# Mutating a minibinder against a YbhB/YbcL family protein

The target was a YbhB/YbcL family Raf kinase inhibitor-like protein from Betaproteobacteria.

Target sequence: MKRLLAMFAFLPALAWADFTLTSPDAPAESTLSDKQVYIGYGCNGGNTSPALKWQGAPAGTQSYAVVVHDPDAPVEGGWYHWIVYDIPASVTTLATGAGVSTGAKVPKGAVQGLTSFGGKGYGGACPPIGHGRHRYNFVLYALKVKQLKLDEYATPAEQEKAIQAASLDQAKFTAYYQR

Starting binder: SDEARDYARPPRLLERAYRMAKSGNHDGADELLESVDRFFNTEDEDPEKHDEYFEKIEAMAEELEEKRRR

Structure prediction before any mutation:
Amino acid sequence: MKRLLAMFAFLPALAWADFTLTSPDAPAESTLSDKQVYIGYGCNGGNTSPALKWQGAPAGTQSYAVVVHDPDAPVEGGWYHWIVYDIPASVTTLATGAGVSTGAKVPKGAVQGLTSFGGKGYGGACPPIGHGRHRYNFVLYALKVKQLKLDEYATPAEQEKAIQAASLDQAKFTAYYQR
Amino acid sequence: SDEARDYARPPRLLERAYRMAKSGNHDGADELLESVDRFFNTEDEDPEKHDEYFEKIEAMAEELEEKRRR
């Protein structure tokens, strides 16, 4: 008796890569560690930006931008904790601590924008005591331009508006903190 | 709360700094932004001291704006 092995024909599948953003230091839907908490204003954390990793950017991506925003802060428009733009299209990660205020640890060509703290670089979580859990939205934008033409004094909201206007796609995750 | 009041002032001060810069007063804008940044490095959570700090920043901003006009 001959056993017929079923011949399988492989049709080429269209590979669809979702645009995704993750962090080993700040898993989606987790509580931020003390490393990601601000130092100052009554908080005594590590003030260290979490590592970010992404993949699956759409065709035509020329650069990336990162915006970290707390919409639950007790102010209209929320609170911008970190803004980075002009991240080269060849870059798919930011290391732990990339958000130092000097800009020394962001990729060459990337720019750190003004945050709600009045300075540049990552400012960690420090929500008001007893206000409950705040969301920290980490959003990565794939941009259709190599460089944004932003005024260096542009407010965080104006920066995000310009970033969104140049965006082809976005990927995001949320982490939480309260004290 | 008093902490919510503290959060409401920085967006206005950042907008003032932007207007200073648009009018050519980059030194005033830089000084204003640096003052906001220094506030958030304070360890004192006393609402009266925060209010005094912001009053000083706001008075400085007005002085920087008026000096530029003259």

All complexes were modeled, so structures and binding outcomes alike are predictions rather than measurements.

## Round 1: Y7M/A29I/L33Y

Binder Tyr7, in helix 1, lay against target Tyr41, Pro74, Val75, Trp79 and Pro128 and hydrogen-bonded to the Cys126 backbone. In helix 2, Ala29 touched target Tyr153, and Leu33 touched Leu114 and Tyr153.

Versus the starting design, Y7M/A29I/L33Y was predicted to bind far worse. No reliable complex emerged. Larger side chains may have crowded target Tyr153, but no single mutation could be blamed.

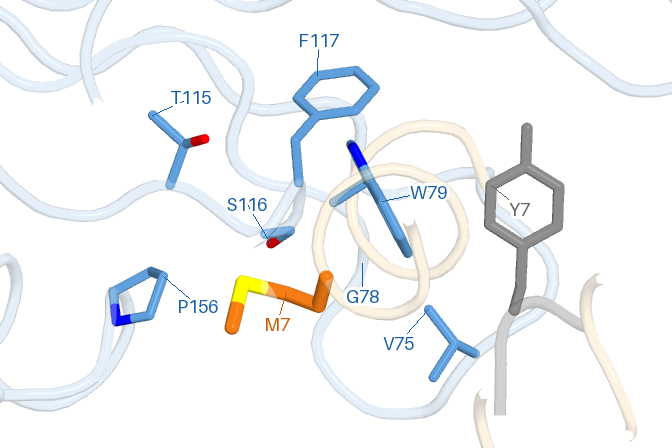
Y7M overlaid on the earlier pose near target Val75, Trp79 and Phe117, with the old side chain gray, the new one orange and target residues blue. The close-ups each come from a single predicted structure, whose polar contacts are dashed; the description keeps to bonds found in a majority of the models.

## Round 2: E3Y/L33M/F40V

Binder Glu3, in helix 1, rested on target Pro128 and hydrogen-bonded to the Ile129 backbone. Phe40, in helix 2, sat among target Tyr38, Tyr41, Trp79 and Phe117, with a main-chain hydrogen bond to Tyr41. Leu33 was also replaced.

With E3Y/L33M/F40V, the binder ranked far below the starting design in predicted binding, and its placement was uncertain. Valine may have underfilled the aromatic cluster, though it was not tested alone.

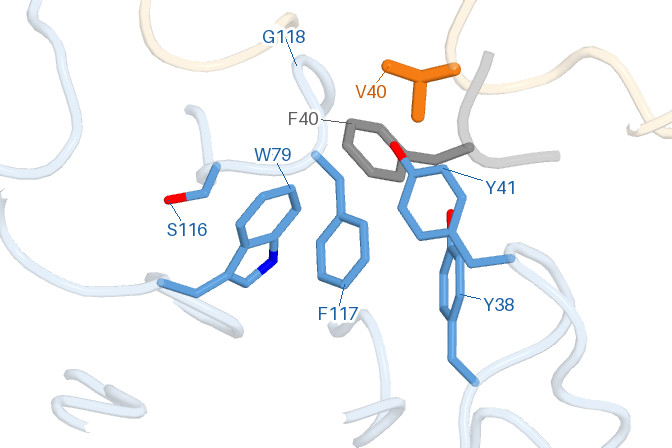
F40V with target Tyr38, Tyr41, Trp79 and Phe117.

## Round 3: Y7W/A8V/L33F

All three side chains grew: binder Tyr7 by target Trp79, Ala8 where it grazed target Val75, and Leu33 by target Tyr153.

Given Y7W/A8V/L33F, the binder was expected to bind far worse. The model could not dock it convincingly, perhaps because of the added bulk.

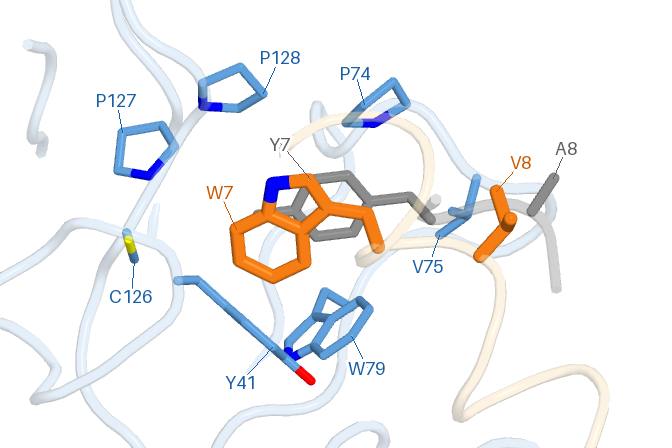
Y7W/A8V with target Tyr41, Pro74, Val75 and Trp79.

## Round 4: S1H/E3I/H26F

Binder Ser1 had no persistent target contact, Glu3 bonded to the target Ile129 backbone, and His26, in helix 2, leaned on target Tyr153.

The predicted change in binding for S1H/E3I/H26F was a large decrease, with no trustworthy pose. Isoleucine cannot make a side-chain hydrogen bond to Ile129, which was one possible cause.

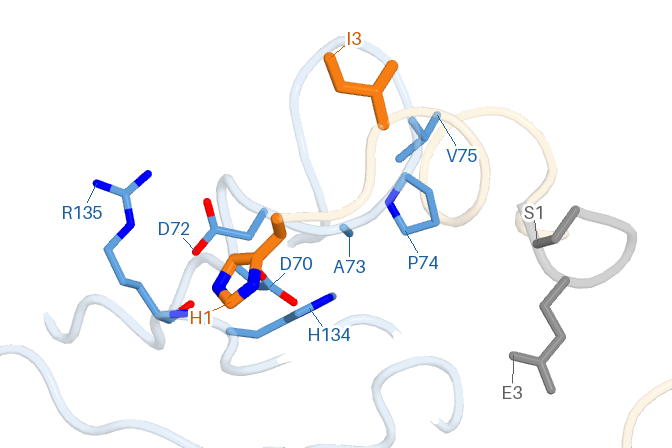
S1H/E3I overlaid on the earlier pose near target Ala73, Pro74 and Val75.

## Round 5: T42L

Binder Thr42, in the loop after helix 2, shared a backbone hydrogen bond with target Tyr41.

Swapping in T42L gave a much weaker predicted binder that found no clear position. The contacts did not explain this, since leucine has the same backbone groups. Threonine may have helped shape the loop.

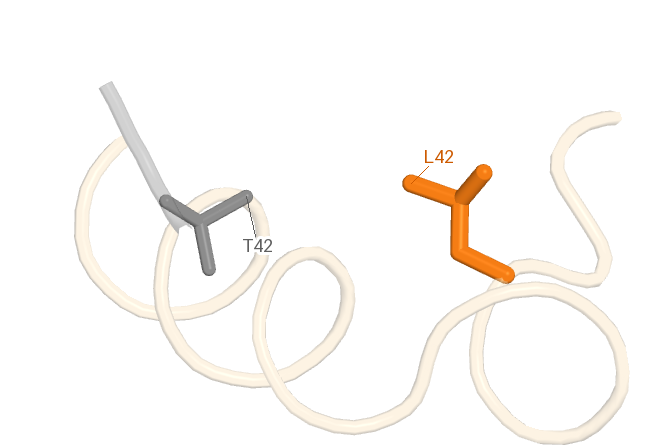
T42L overlaid on the earlier pose, with no target residue near enough to draw.

## Round 6: E3R/D6V/A29R

In helix 1, binder Glu3 and Asp6 hydrogen-bonded to target Ile129 and Tyr41, respectively. Ala29 sat against target Tyr153.

Versus the starting design, E3R/D6V/A29R was predicted to bind far worse, and no dependable complex formed. Charge reversal, loss of a polar group and crowding were all possible causes.

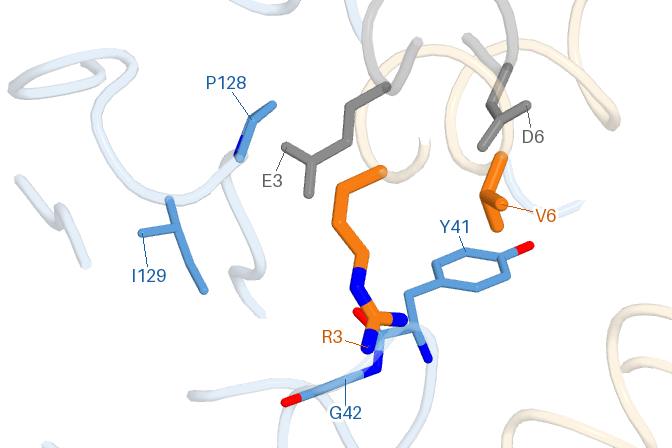
E3R/D6V with target Tyr41, Gly42, Pro128 and Ile129.

## Round 7: Y18H

Binder Tyr18, in helix 1, spread across target Asp151, Tyr153, Ala154 and Glu158.

With Y18H, the binder fell far below the starting design in modeled binding. Histidine hydrogen-bonded to target Glu158 and the Tyr153 backbone and touched Thr155. However, it no longer covered Asp151, Tyr153 or Ala154, and binder Ala4 left target Pro74. The new bonds apparently could not replace the larger ring's packing.

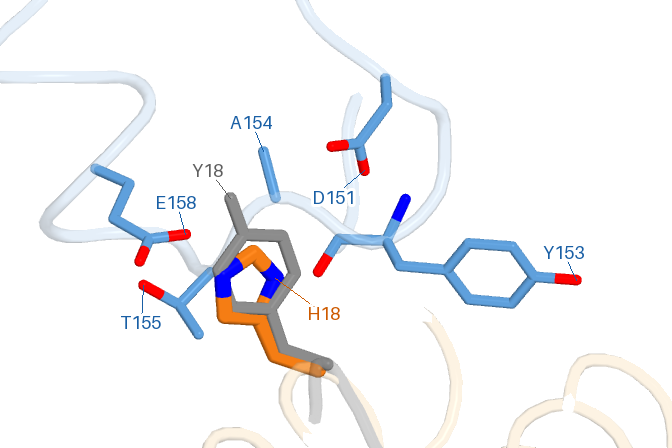
Y18H with target Asp151, Tyr153, Ala154, Thr155 and Glu158.

## Round 8: F40P

Binder Phe40 supplied both a ring to the target's aromatic cluster and a backbone bond to target Tyr41.

Given F40P, the binder was expected to bind far worse, and its pose was unresolved. Proline lacks an aromatic ring and a backbone NH, and it may also have distorted helix 2.

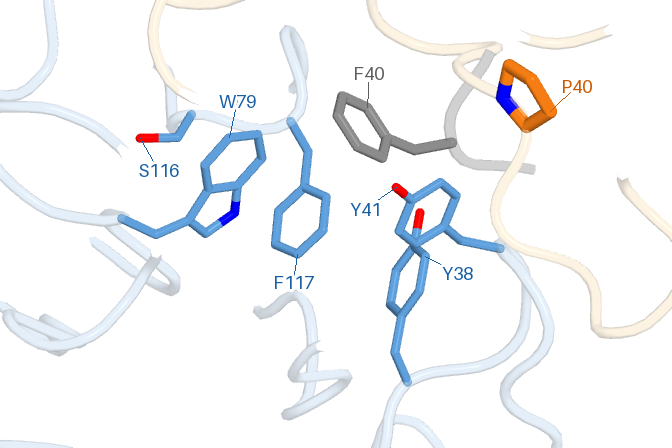
F40P overlaid on the earlier pose with target Tyr38, Tyr41, Trp79 and Phe117.

## Round 9: R12K/L14N/L33F

In helix 1, binder Arg12 had no lasting target contact, while Leu14 touched target Ser116 and Pro156. Leu33 lay by target Leu114 and Tyr153.

The computed effect of R12K/L14N/L33F was a large drop in binding. Lys12 stayed clear of the target, Asn14 hydrogen-bonded to the target Ser116 backbone, and Phe33 additionally reached Gly118. Helix 1 gained bonds to target Tyr41 but lost contacts with Pro74, Cys126 and Asp151, suggesting a less favorable seating.

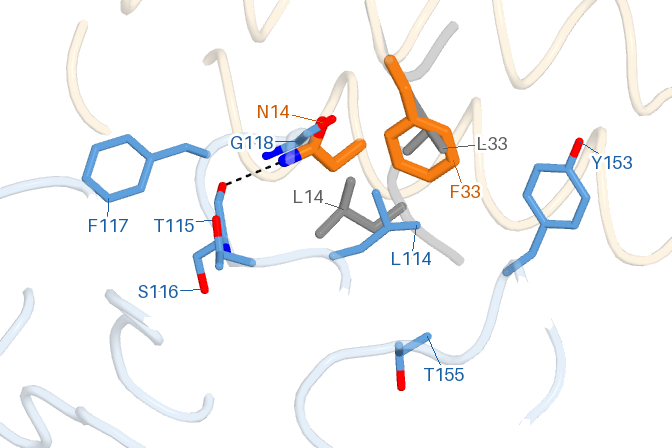
L14N/L33F with target Leu114, Ser116, Gly118 and Tyr153.

## Round 10: Y7V

Binder Tyr7 spanned target Tyr41, Pro74, Val75, Trp79 and Pro128, and bonded to Cys126.

Swapping in Y7V left predicted binding about the same, and the mutation was not kept. Valine retained only target Pro74, Val75 and Trp79. That hydrophobic contact seemed sufficient, despite tyrosine's wider reach.

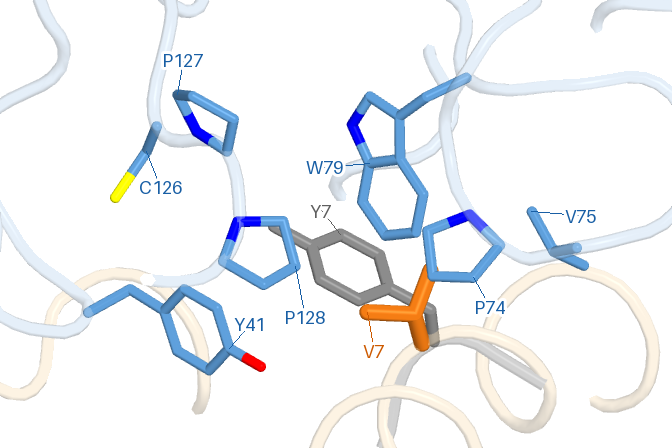
Y7V with target Tyr41, Pro74, Val75, Trp79 and Cys126.

## Round 11: D6Q

Binder Asp6 hydrogen-bonded to target Tyr41.

Versus the starting design, D6Q was predicted to bind about equally well and was set aside. Glutamine made no consistent target contact, so the original bond probably contributed little.

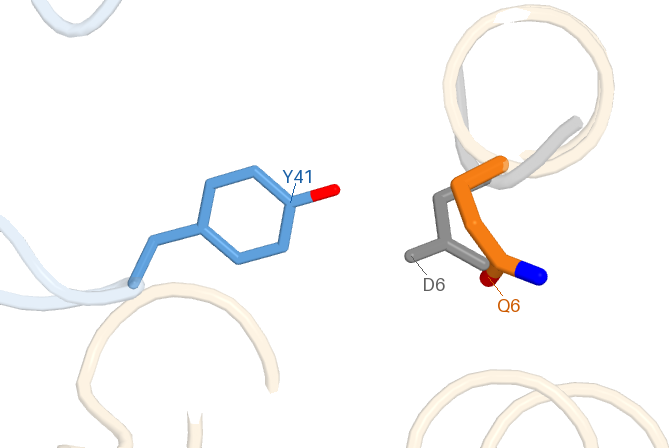
D6Q with target Tyr41.

## Round 12: E3Q/L14N/D37Q

Binder Glu3 met target Pro128 and Ile129, and Leu14 met Ser116 and Pro156. Asp37, in helix 2, shared a backbone hydrogen bond with target Phe117.

With E3Q/L14N/D37Q, the binder ranked above the starting design in predicted binding and became the best design so far. Gln3 preserved the old contacts, and Asn14 bonded to the target Ser116 backbone. Gln37 kept the Phe117 bond, added one to the Gly118 backbone and lay along Gly118 and Gly119. Neutral amides plausibly suited this loop's exposed backbone, though no mutation could be credited individually.

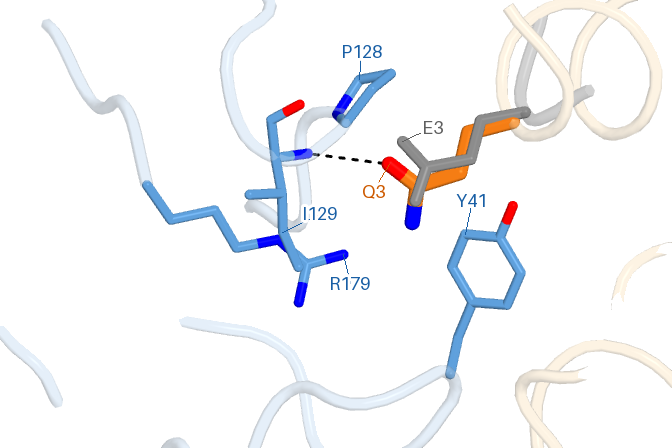
E3Q with target Tyr41, Pro128, Ile129 and Arg179.

## Round 13: E15V/D30L/L33S

Binder Glu15, in helix 1, only brushed target Thr155. In helix 2, Asp30 touched and hydrogen-bonded to target Tyr153, while Leu33 now sat against Gly118 and Tyr153.

Given E15V/D30L/L33S, the binder was expected to bind far worse than the best design so far. It had no credible pose. Losing both a hydrogen bond and hydrophobic cover at target Tyr153 may have been responsible.

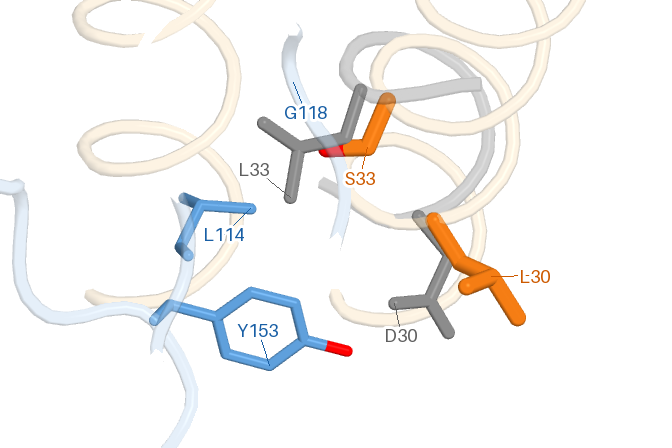
D30L/L33S with target Leu114, Gly118 and Tyr153.

## Round 14: F40W

Binder Phe40 still nestled among target Tyr38, Tyr41, Trp79 and Phe117.

The predicted change in binding for F40W was an increase over the best design so far, and the mutation was carried forward. Tryptophan kept the same partners and the backbone bond, while binder Thr42 gained packing against target Tyr41. The larger ring probably filled the cluster more completely.

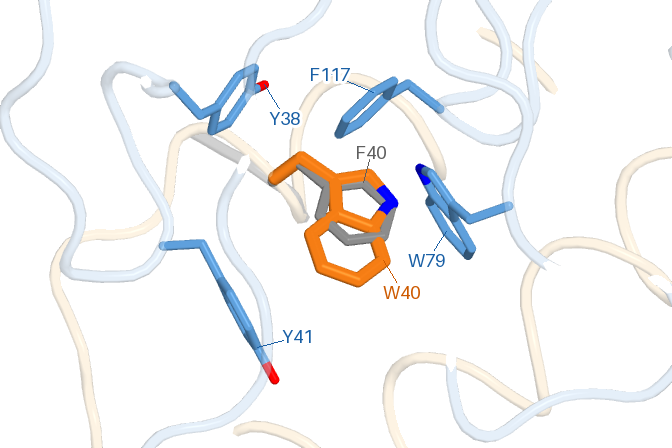
F40W with target Tyr38, Tyr41, Trp79 and Phe117.

## Round 15: H26F

Binder His26 rested against target Tyr153.

Swapping in H26F gave predicted binding much like that of the best design so far, which was retained. Phenylalanine made the same contact, so either ring seemed adequate. Round 4's loss therefore more likely involved its other mutations.

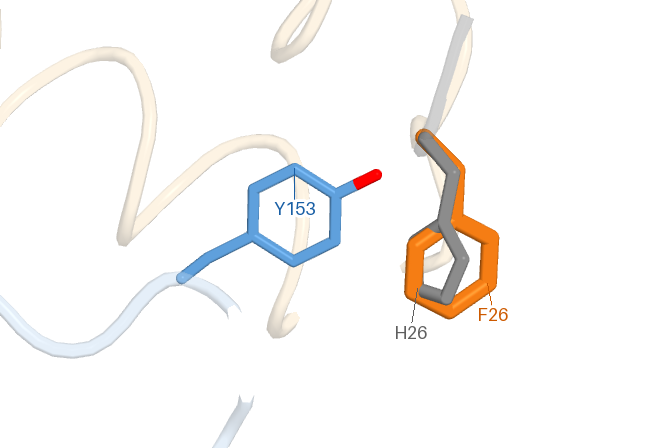
H26F with target Tyr153.

## Round 16: L33F

Binder Leu33 lay against target Gly118 and Tyr153.

Versus the best design so far, L33F was predicted to bind far worse. Phenylalanine added target Leu114, and some other contacts formed, but binder Asp6, Pro10 and Pro11 lost their contacts with target Tyr41, Trp79 and Val75, respectively. The ring may have fitted poorly and unsettled helix 1, which could also account for the losses in rounds 3 and 9.

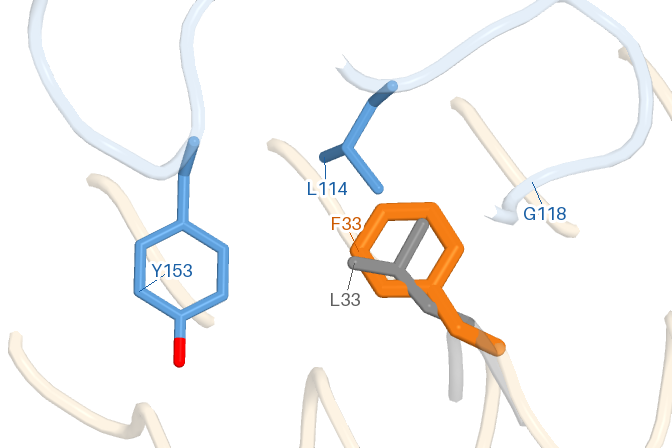
L33F with target Leu114, Gly118 and Tyr153.

## Round 17: W40P

Binder Trp40 occupied the aromatic cluster and bonded to the target Tyr41 backbone.

With W40P, the binder ranked far below the best design so far in modeled binding. Proline held no stable target contact, and the pose moved, separating binder Gln3 from target Tyr41, Pro128 and Ile129. New contacts along helix 1 evidently did not compensate for the missing anchor.

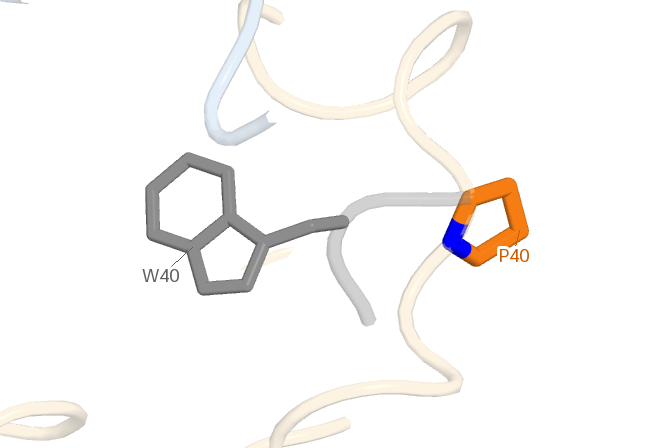
W40P with the earlier binder overlaid on the new pose and no target residue near enough to draw.

## The resulting design

The best design overall carried E3Q/L14N/D37Q/F40W. It had a confidently modeled interface and was predicted to bind far better than the starting binder.

Final binder: SDQARDYARPPRLNERAYRMAKSGNHDGADELLESVQRFWNTEDEDPEKHDEYFEKIEAMAEELEEKRRR

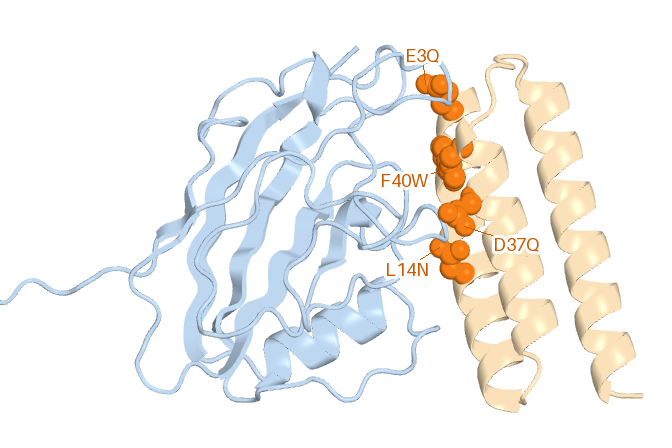
The whole complex, with the target pale blue, the binder pale orange and the mutated side chains as orange spheres.

## What this target wants from a binder

The predictions favored a large aromatic at binder position 40, tryptophan over phenylalanine, among target Tyr38, Tyr41, Trp79 and Phe117. Around target Tyr153, they favored keeping Tyr18 and Leu33; every variant replacing that leucine fared far worse, though only phenylalanine was tested alone. Neighboring Ala29 and Asp30 were changed only in combinations, all unfavorable.

Amides at binder positions 3, 14 and 37, facing the target backbone at Ile129, Ser116 and Gly118, were favored as a set. Positions 6, 7 and 26 tolerated glutamine, valine and phenylalanine, respectively.

The predictions argued against proline at 40, histidine at 18, phenylalanine at 33 and leucine at 42. Extra contacts at a mutated residue did not ensure better predicted binding when packing was lost elsewhere.